# Designing a nanobody against a DUF6194 protein

The target is a DUF6194 domain-containing protein from the Terrabacteria group.

Target sequence: MNSADFETFVMALPNVQCVKNFGYSLFFVGDDHRLPFVSIAHSDNDFDNVSNLDREGVFRLNIGVSKATFNDLNSCLPDGEIDFSMVNVFLPHPHYASQHFVCILNPDGDHVVRTKQLIKEAHAIAESIHQRKKDRR

Starting nanobody, numbered sequentially along the chain: QVQLVESGGGLVQPGGSLRLSCAASGFTFSEYYMNWYRQVPGQGLEWVTSISLERITNYADSVKGRFTVSRDNPKSTVSLQMNSLKPEDTGVYYCMAETFSEGNIEHWGQGTQVTVSS

Structure prediction before any mutation:
Amino acid sequence: MNSADFETFVMALPNVQCVKNFGYSLFFVGDDHRLPFVSIAHSDNDFDNVSNLDREGVFRLNIGVSKATFNDLNSCLPDGEIDFSMVNVFLPHPHYASQHFVCILNPDGDHVVRTKQLIKEAHAIAESIHQRKKDRR
Amino acid sequence: QVQLVESGGGLVQPGGSLRLSCAASGFTFSEYYMNWYRQVPGQGLEWVTSISLERITNYADSVKGRFTVSRDNPKSTVSLQMNSLKPEDTGVYYCMAETFSEGNIEHWGQGTQVTVSS
Repeated sequence: MNSADFETFVMALPNVQCVKNFGYSLFFVGDDHRLPFVSIAHSDNDFDNVSNLDREGVFRLNIGVSKATFNDLNSCLPDGEIDFSMVNVFLPHPHYASQHFVCILNPDGDHVVRTKQLIKEAHAIAESIHQRKKDRR
Repeated sequence: QVQLVESGGGLVQPGGSLRLSCAASGFTFSEYYMNWYRQVPGQGLEWVTSISLERITNYADSVKGRFTVSRDNPKSTVSLQMNSLKPEDTGVYYCMAETFSEGNIEHWGQGTQVTVSS
């Protein structure tokens, strides 16, 4: 799947809004646009350049998962410095790992199915937070 | 002990400026989104502005262009510069720190009064 295919998949989920902001596609539940539950980075910028996204057809999916899922995905990472430019590998997000964001460049093979599962999980988490804040007023 | 302490409120004439500050302690400040909310007399809590871990800012339409949020991670502070103040900006301003992960955690300050009157 290319980035447009993933955008179509995310937009099909309930109550999703997309905001395109210089080099990113940002996906939110409802109208609270403080933190996207999923984003797609299409190019490097001054803040976010560790993945070498200026390669043709390369994009990074960023996905806000549960703590359990975050820990499970990261349990097999090698000790030492993470290469955030690797494609088709689940990694902790370089900046938002504390919010349990993971990332993957150009998911392929079995990781396409897993990525869709993670996107659905992230959407469910965002829906839950959205509902709690709506109930608070 | 988690603590958020707002300061810098006061009485100001319409068109004036104030700078609010929020000092944070008891948590890893750099890992939290920081927000300003206000309680306007006769209304509920209103979101004013947010600043992300990477200093990406967002503003309510009513304050856009007049207010600027910033953060100083080494000092564990978030600030709100309020320019061109209007009587409708009167209220109690709260600092709020939050996560957006599963188990969403919010920490709230005690608030500081801002009064805009001629």

All structures and binding effects described here are predicted by computer, and none has been measured in a laboratory.

## Round 1: E54N

Binder Glu54, in CDR2, hydrogen-bonds to target His95 and rests against His95 and Tyr96. What happens if it becomes a shorter, neutral asparagine?

E54N is predicted to be damaging, so the starting design remains the parent sequence. No reliable model of the complex emerges, which leaves the cause uncertain.

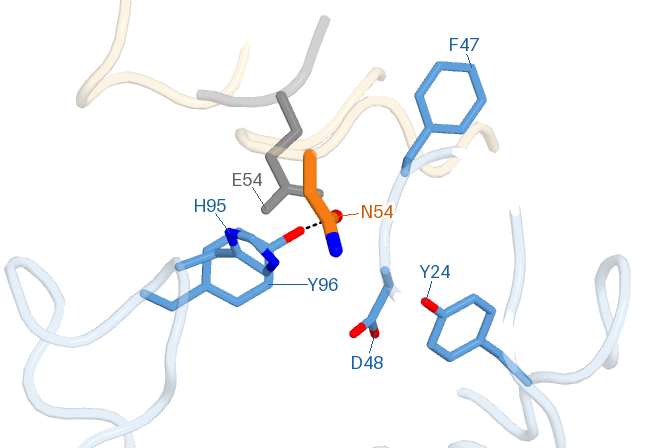
E54N, with the old side chain gray, the new one orange, and target residues including His95 and Tyr96 blue. Here and below, any dashes link polar atoms that lie close in one sampled model; some don't hold up in repeat predictions, and the text doesn't count them.

## Round 2: E98D, F100E, S101L

In the binder's CDR3, Glu98 forms salt bridges with target Arg34 and Lys133. Phe100 touches target Arg34 and Leu35 and bonds through its backbone to Gln99, while Ser101 meets target Gln99 and His100. How does the loop respond to changing all three?

The combination is predicted to be damaging and is dropped. The binder cannot be placed with confidence, and no single mutation can be blamed.

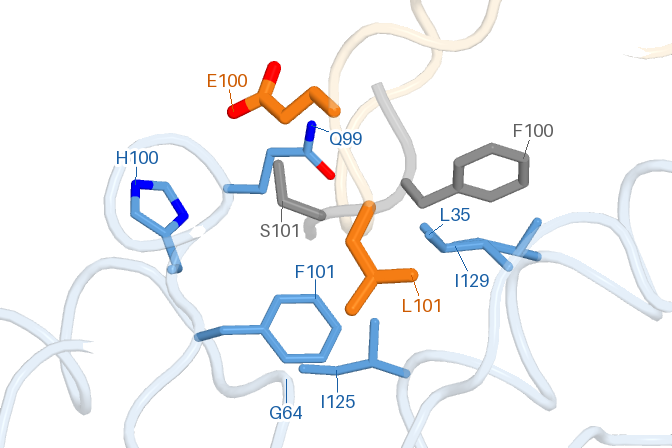
S101L and F100E, with target Leu35, Gln99, His100 and Phe101.

## Round 3: E31Q, S52Y, E54N, N104Q

Binder Glu31 contacts target Ser98 and Gln99, Ser52 grazes target Tyr96, Glu54 bonds to target His95, and Asn104 leans on target Ile129. What does E54N do in this company?

Together the mutations are predicted to be advantageous, and all four enter the parent sequence. The binder shifts position. Its Tyr52 lies against target Pro36 and Tyr96, and Asn54 hydrogen-bonds to that tyrosine through backbone and side chain. A better fit around target Tyr96 may explain the gain, though the credit belongs to the whole set.

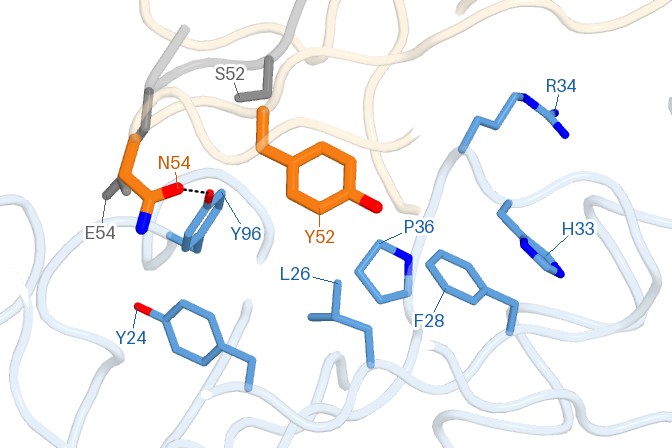
E54N and S52Y, with target Arg34, Pro36 and Tyr96.

## Round 4: S50K, Y52E, E98R

Binder Ser50 touches target Arg34, with which binder Glu98 forms a salt bridge. Nearby, Tyr52 covers target Pro36 and Tyr96. How does this patch take a new arrangement of charges?

The result is predicted to be severely damaging, and the parent sequence stands. There is no dependable structure, but placing positive side chains beside target Arg34 plausibly turns attraction into repulsion.

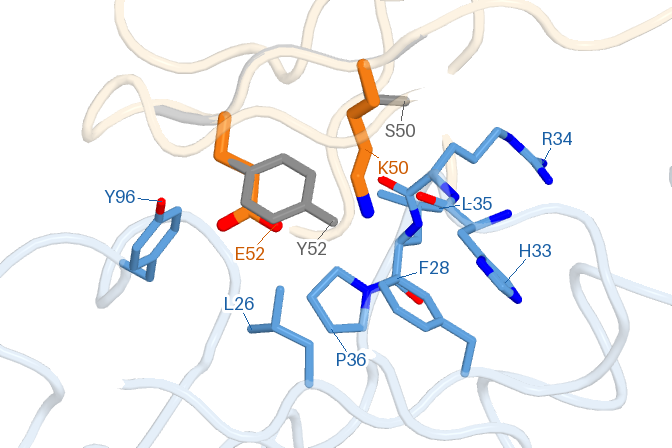
Y52E and S50K laid onto the parent's pose, with target Arg34, Pro36 and Tyr96.

## Round 5: Q31E

Binder Gln31, in CDR1, hydrogen-bonds through its backbone to target Gln99. Does restoring a negative charge here matter?

Q31E is predicted to be tolerated, with no real gain, so Gln31 stays. The bond persists, probably because a backbone contact asks little of the side chain.

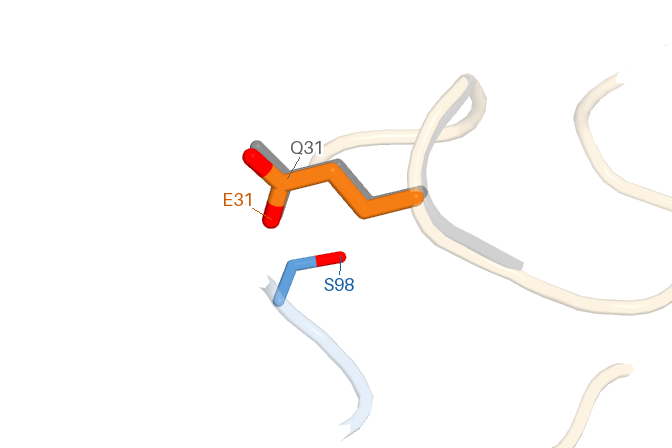
Q31E, with target Ser98.

## Round 6: Y52D, E102Q, E106A

Binder Tyr52 sits on target Pro36 and Tyr96. In CDR3, Glu102 contacts target Ile125 and Arg132, and Glu106 forms salt bridges with target Arg34 and Arg136. What follows when negative charge moves from CDR3 to CDR2?

This set is predicted to be highly damaging and is discarded. Losing the aromatic ring and the salt bridges could both contribute, but the modelled complex is too uncertain to tell.

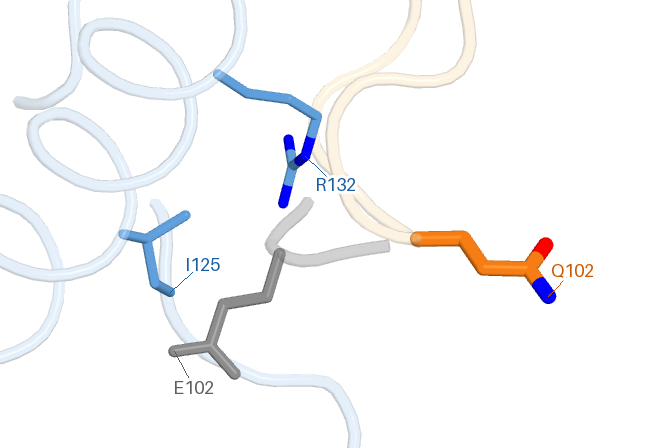
E102Q laid onto the parent's pose, with target Ile125 and Arg132.

## Round 7: S50V, Y52W, L53Y, R55Y

Along the binder's CDR2, Ser50 meets target Arg34, Tyr52 and Leu53 share target Tyr96, and Arg55 just reaches target Phe47. How does a bulkier, more aromatic loop fare?

It is predicted to be damaging and is not kept. Trp52 spreads across target Leu26, Phe28, Arg34 and Pro36, Tyr53 adds target His95, and Tyr55 settles on target Phe47. However, binder Tyr33, Asn35 and Trp47 lose contacts, so the added bulk may cost more elsewhere than it gains locally.

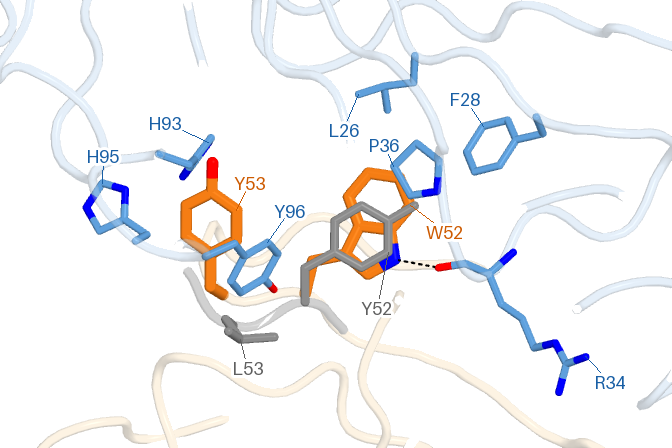
Y52W and L53Y, with target Leu26, Phe28, Pro36, His95 and Tyr96.

## Round 8: E106D

Binder Glu106 pairs with target Arg34 and Arg136. What if it keeps its charge but becomes one carbon shorter?

E106D is predicted to be advantageous and joins the parent sequence. Asp106 holds target Arg136 and releases Arg34, while the backbone of binder Ser101 gains a hydrogen bond to target Arg132. The shorter acid may let CDR3 sit more comfortably along the target's helix.

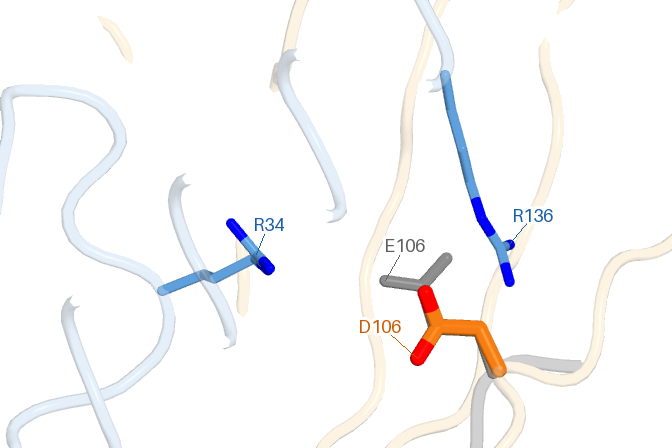
E106D, with target Arg34 and Arg136.

## Round 9: E102A

Binder Glu102 rests on target Ile125 and bonds through its backbone to target Arg132. How much does its side chain contribute?

Apparently little: alanine is predicted to be tolerated, though the parent sequence keeps Glu102. The packing disappears and the backbone bond survives, suggesting that the main chain does the useful work.

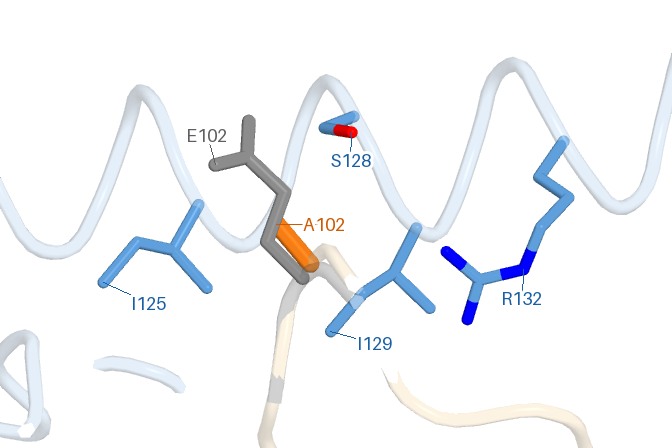
E102A, with target Ile125 and Arg132.

## Round 10: Q104N

Binder Gln104 now only brushes target Arg132. What comes of returning to the original asparagine?

The reversal is predicted to be advantageous and is carried forward. Asn104 lies against target Ile129 and hydrogen-bonds to Lys133 and, through its backbone, to Arg132. Although binder Ser101 loses its own bond to target Arg132, the shorter amide seems to fit this helix better. An advantageous set like that of round 3 can thus contain a mutation worth undoing later.

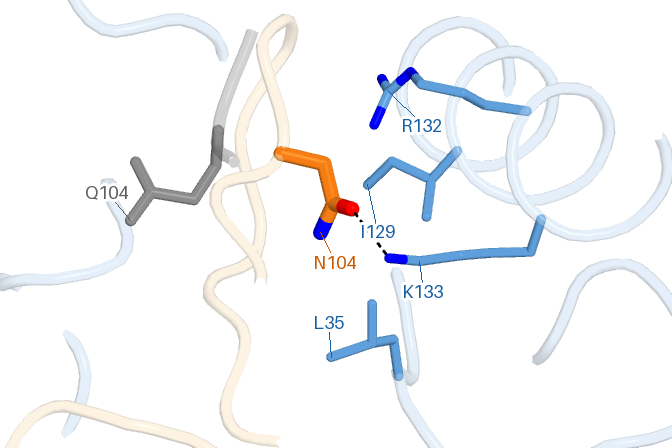
Q104N, with target Ile129, Arg132 and Lys133.

## Round 11: Y33S, S50M, I56N, N58D

Binder Tyr33 lies against target Leu35, Tyr96 and Gln99, and Ile56 against target Phe22, Tyr24 and Phe47. Ser50 touches target Arg34, and Asn58 bonds to the backbone of target His33. What does replacing all four do?

The change is predicted to be strongly damaging and is rejected. No trustworthy arrangement results, but small polar residues would be unlikely to replace the packing of binder Tyr33 and Ile56.

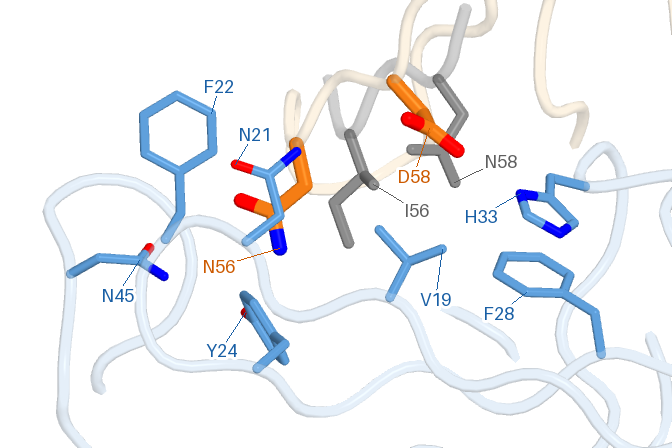
I56N and N58D, with target Asn21, Phe22, Tyr24 and His33.

## Round 12: N58L

Binder Asn58 both touches target His33 and hydrogen-bonds to its backbone. How does leucine, similar in size but nonpolar, compare?

N58L alone is predicted to be severely damaging, so Asn58 remains. Leu58 moves to target Val19, Asn21, Leu26 and Phe28, while binder Trp47, Ser50 and Tyr52 lose contacts with the target's Asp32–Arg34 loop. Leucine's side chain cannot hydrogen-bond, and its new packing apparently does not make up for a looser hold on that loop.

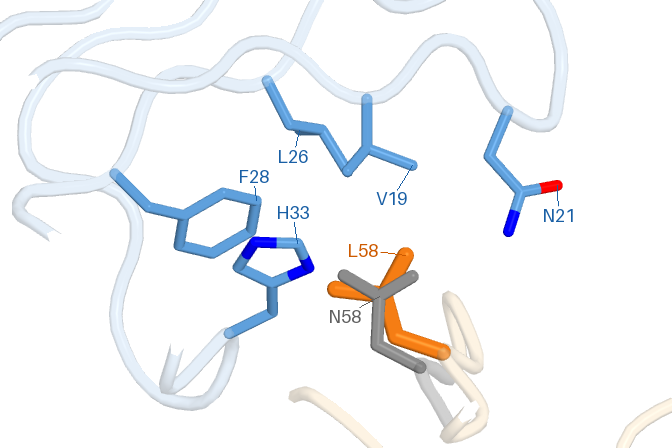
N58L, with target Val19, Asn21, Leu26, Phe28 and His33.

## Round 13: S50T, Y52S, N54D

Binder Ser50 touches target Arg34. Tyr52 now contacts target His33, Arg34, Pro36 and Tyr96, and Asn54 meets target Phe47 and bonds to Tyr96. What happens when CDR2 gives up a ring and gains a methyl group and a charge?

This trio is predicted to be advantageous and becomes part of the parent sequence. Thr50 stays on target Arg34, while Ser52 and Asp54 both hydrogen-bond to target Tyr96. Well-placed polar groups may matter more here than bulk, although the mutations' separate effects are unknown.

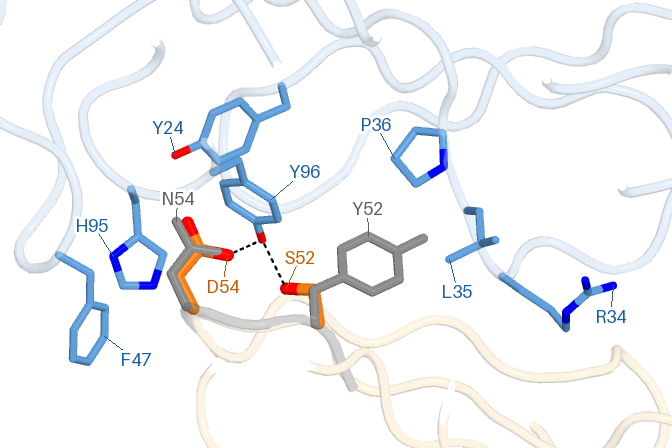
Y52S and N54D, with target Arg34, Pro36, Phe47 and Tyr96.

## Round 14: Y33S, S52Y, F100W

Binder Phe100 now occupies a pocket formed by target Phe37, Gly64, Phe101, Ile125, Ala126 and Ile129. Binder Tyr33 covers target Leu35, Tyr96 and Gln99, and Ser52 bonds to target Tyr96. What is the effect of redistributing aromatic bulk among them?

It is predicted to be very damaging, leaving the parent sequence unchanged. The binder's placement is unresolved, so lost packing at position 33 and crowding at 52 or 100 are only possibilities.

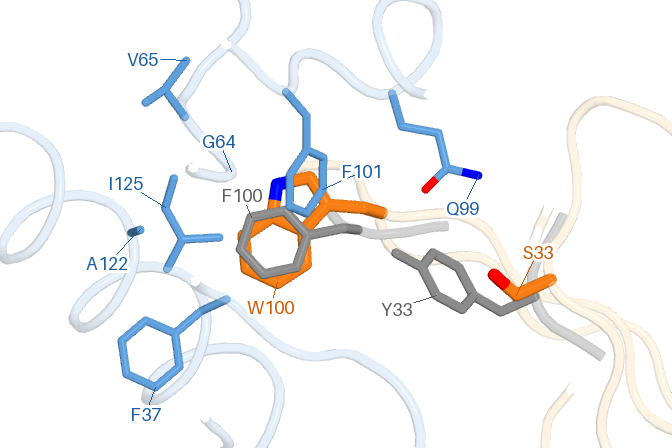
F100W and Y33S, with target Phe37, Gly64, Gln99, Phe101 and Ile125.

## Round 15: S101L

Binder Ser101 makes only glancing contact with target Ile125 and Ile129. What does a larger hydrophobic residue do here?

Leucine is predicted to be damaging, and serine is retained. Leu101 meets target Gln99 and His100 instead of the isoleucines. Binder Asn104 loses its bond to target Arg132, and binder Trp108 leaves target Arg136, suggesting that CDR3 is drawn away from the helix.

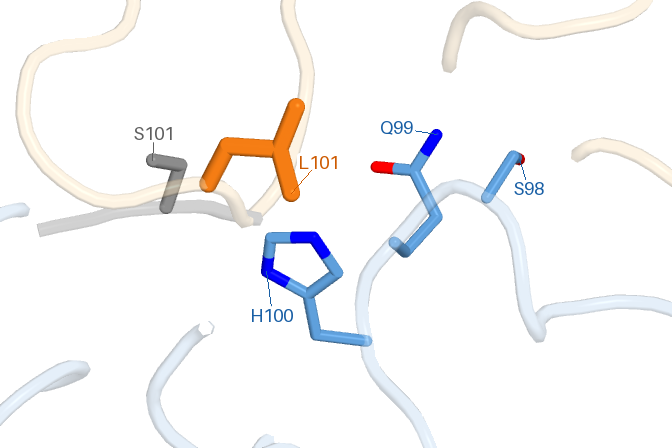
S101L, with target Ser98, Gln99 and His100.

## Round 16: Q31L

Binder Gln31 touches target Ser98 and still bonds through its backbone to target Gln99. Does the polarity of its side chain matter?

Q31L is predicted to be tolerated, without an advantage, and is not adopted. The contact with target Ser98 goes but the backbone bond holds, which fits the indifference seen in round 5.

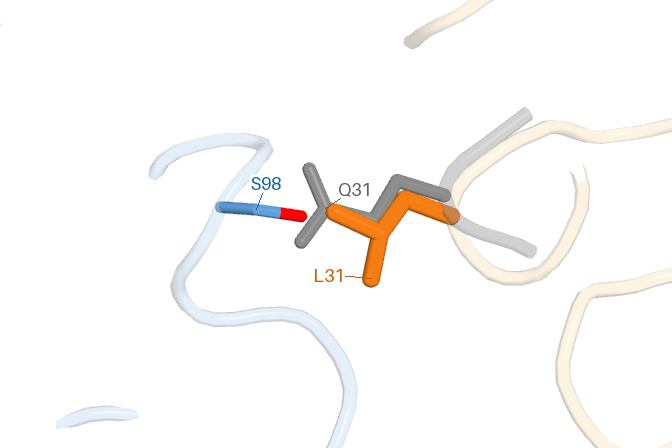
Q31L, with target Ser98.

## Round 17: S52Y, F100W, D106E

Binder Ser52 bonds to target Tyr96, Phe100 fills the hydrophobic pocket, and Asp106 pairs with target Lys133 and Arg136. What if each grows larger?

The enlargement is predicted to be severely damaging and is set aside. Trp100 stays in the pocket and Glu106 keeps the salt bridges, while Tyr52 trades target Tyr96 for Arg34 and Pro36. Binder Trp47, Asn58 and Thr99 lose some packing. Crowding is plausible, but the contacts do not clearly explain so large a loss.

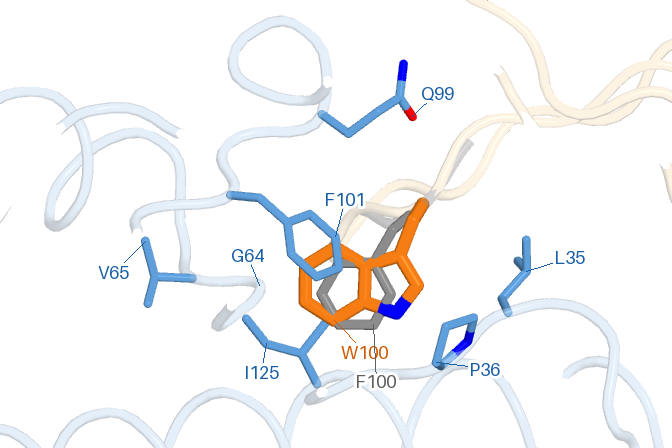
F100W, with target Leu35, Gly64, Val65, Phe101 and Ile125.

## Round 18: N35L, N104Y, D106E

Binder Asn35 skims target Arg34, Asn104 bonds through its backbone to target Arg132, and Asp106 pairs with target Lys133 and Arg136. How do leucine, tyrosine and a longer acid suit this basic surface?

They are predicted to be highly damaging and are not carried forward. No convincing complex forms in the model, though rounds 8 and 10 suggest that binder positions 104 and 106 prefer short side chains.

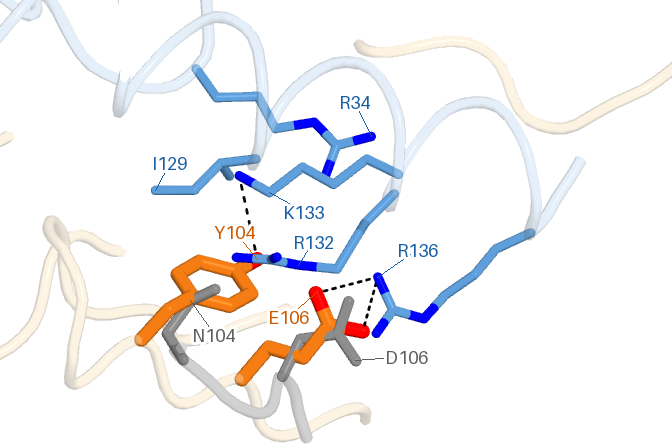
N104Y and D106E, with target Arg34, Arg132, Lys133 and Arg136.

## What this target wants from a binder

The best design comes from round 13 and is predicted to be far better than the start. It carries E31Q, S50T, E54D and E106D.

Final sequence: QVQLVESGGGLVQPGGSLRLSCAASGFTFSQYYMNWYRQVPGQGLEWVTTISLDRITNYADSVKGRFTVSRDNPKSTVSLQMNSLKPEDTGVYYCMAETFSEGNIDHWGQGTQVTVSS

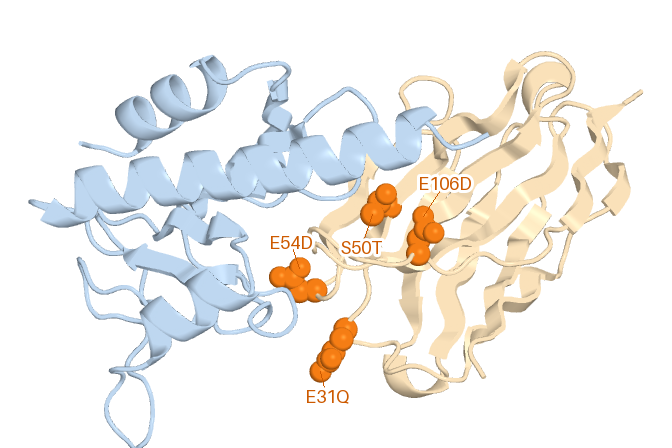
The final complex, with the target pale blue, the binder pale orange, and side chains that differ from the start as orange spheres.

In CDR3, the predictions favor Phe100 in the target's hydrophobic pocket, with acids at 98 and 106 facing target Arg34, Lys133 and Arg136. Single mutations support short side chains at binder Ser101, Asn104 and Asp106. The case for binder Glu98 and Phe100 rests on contacts and grouped mutations.

Around target Tyr96, the favored binder combines packing from Tyr33 and Leu53 with hydrogen bonds from compact Ser52 and Asp54. Its small Thr50 and polar Asn58 join framework Trp47 against the target's Asp32–Arg34 loop, and hydrophobic Ile56 covers target Phe22 and Tyr24. Binder positions 31 and 102 accept the substitutions tried there singly.

The predictions discourage leucine at binder positions 58 and 101 and, less directly, positive charge beside target Arg34, serine at binder position 33, tryptophan at 100 and a heavily aromatic CDR2. They generally favor compact polar side chains around the existing hydrophobic contacts over added bulk.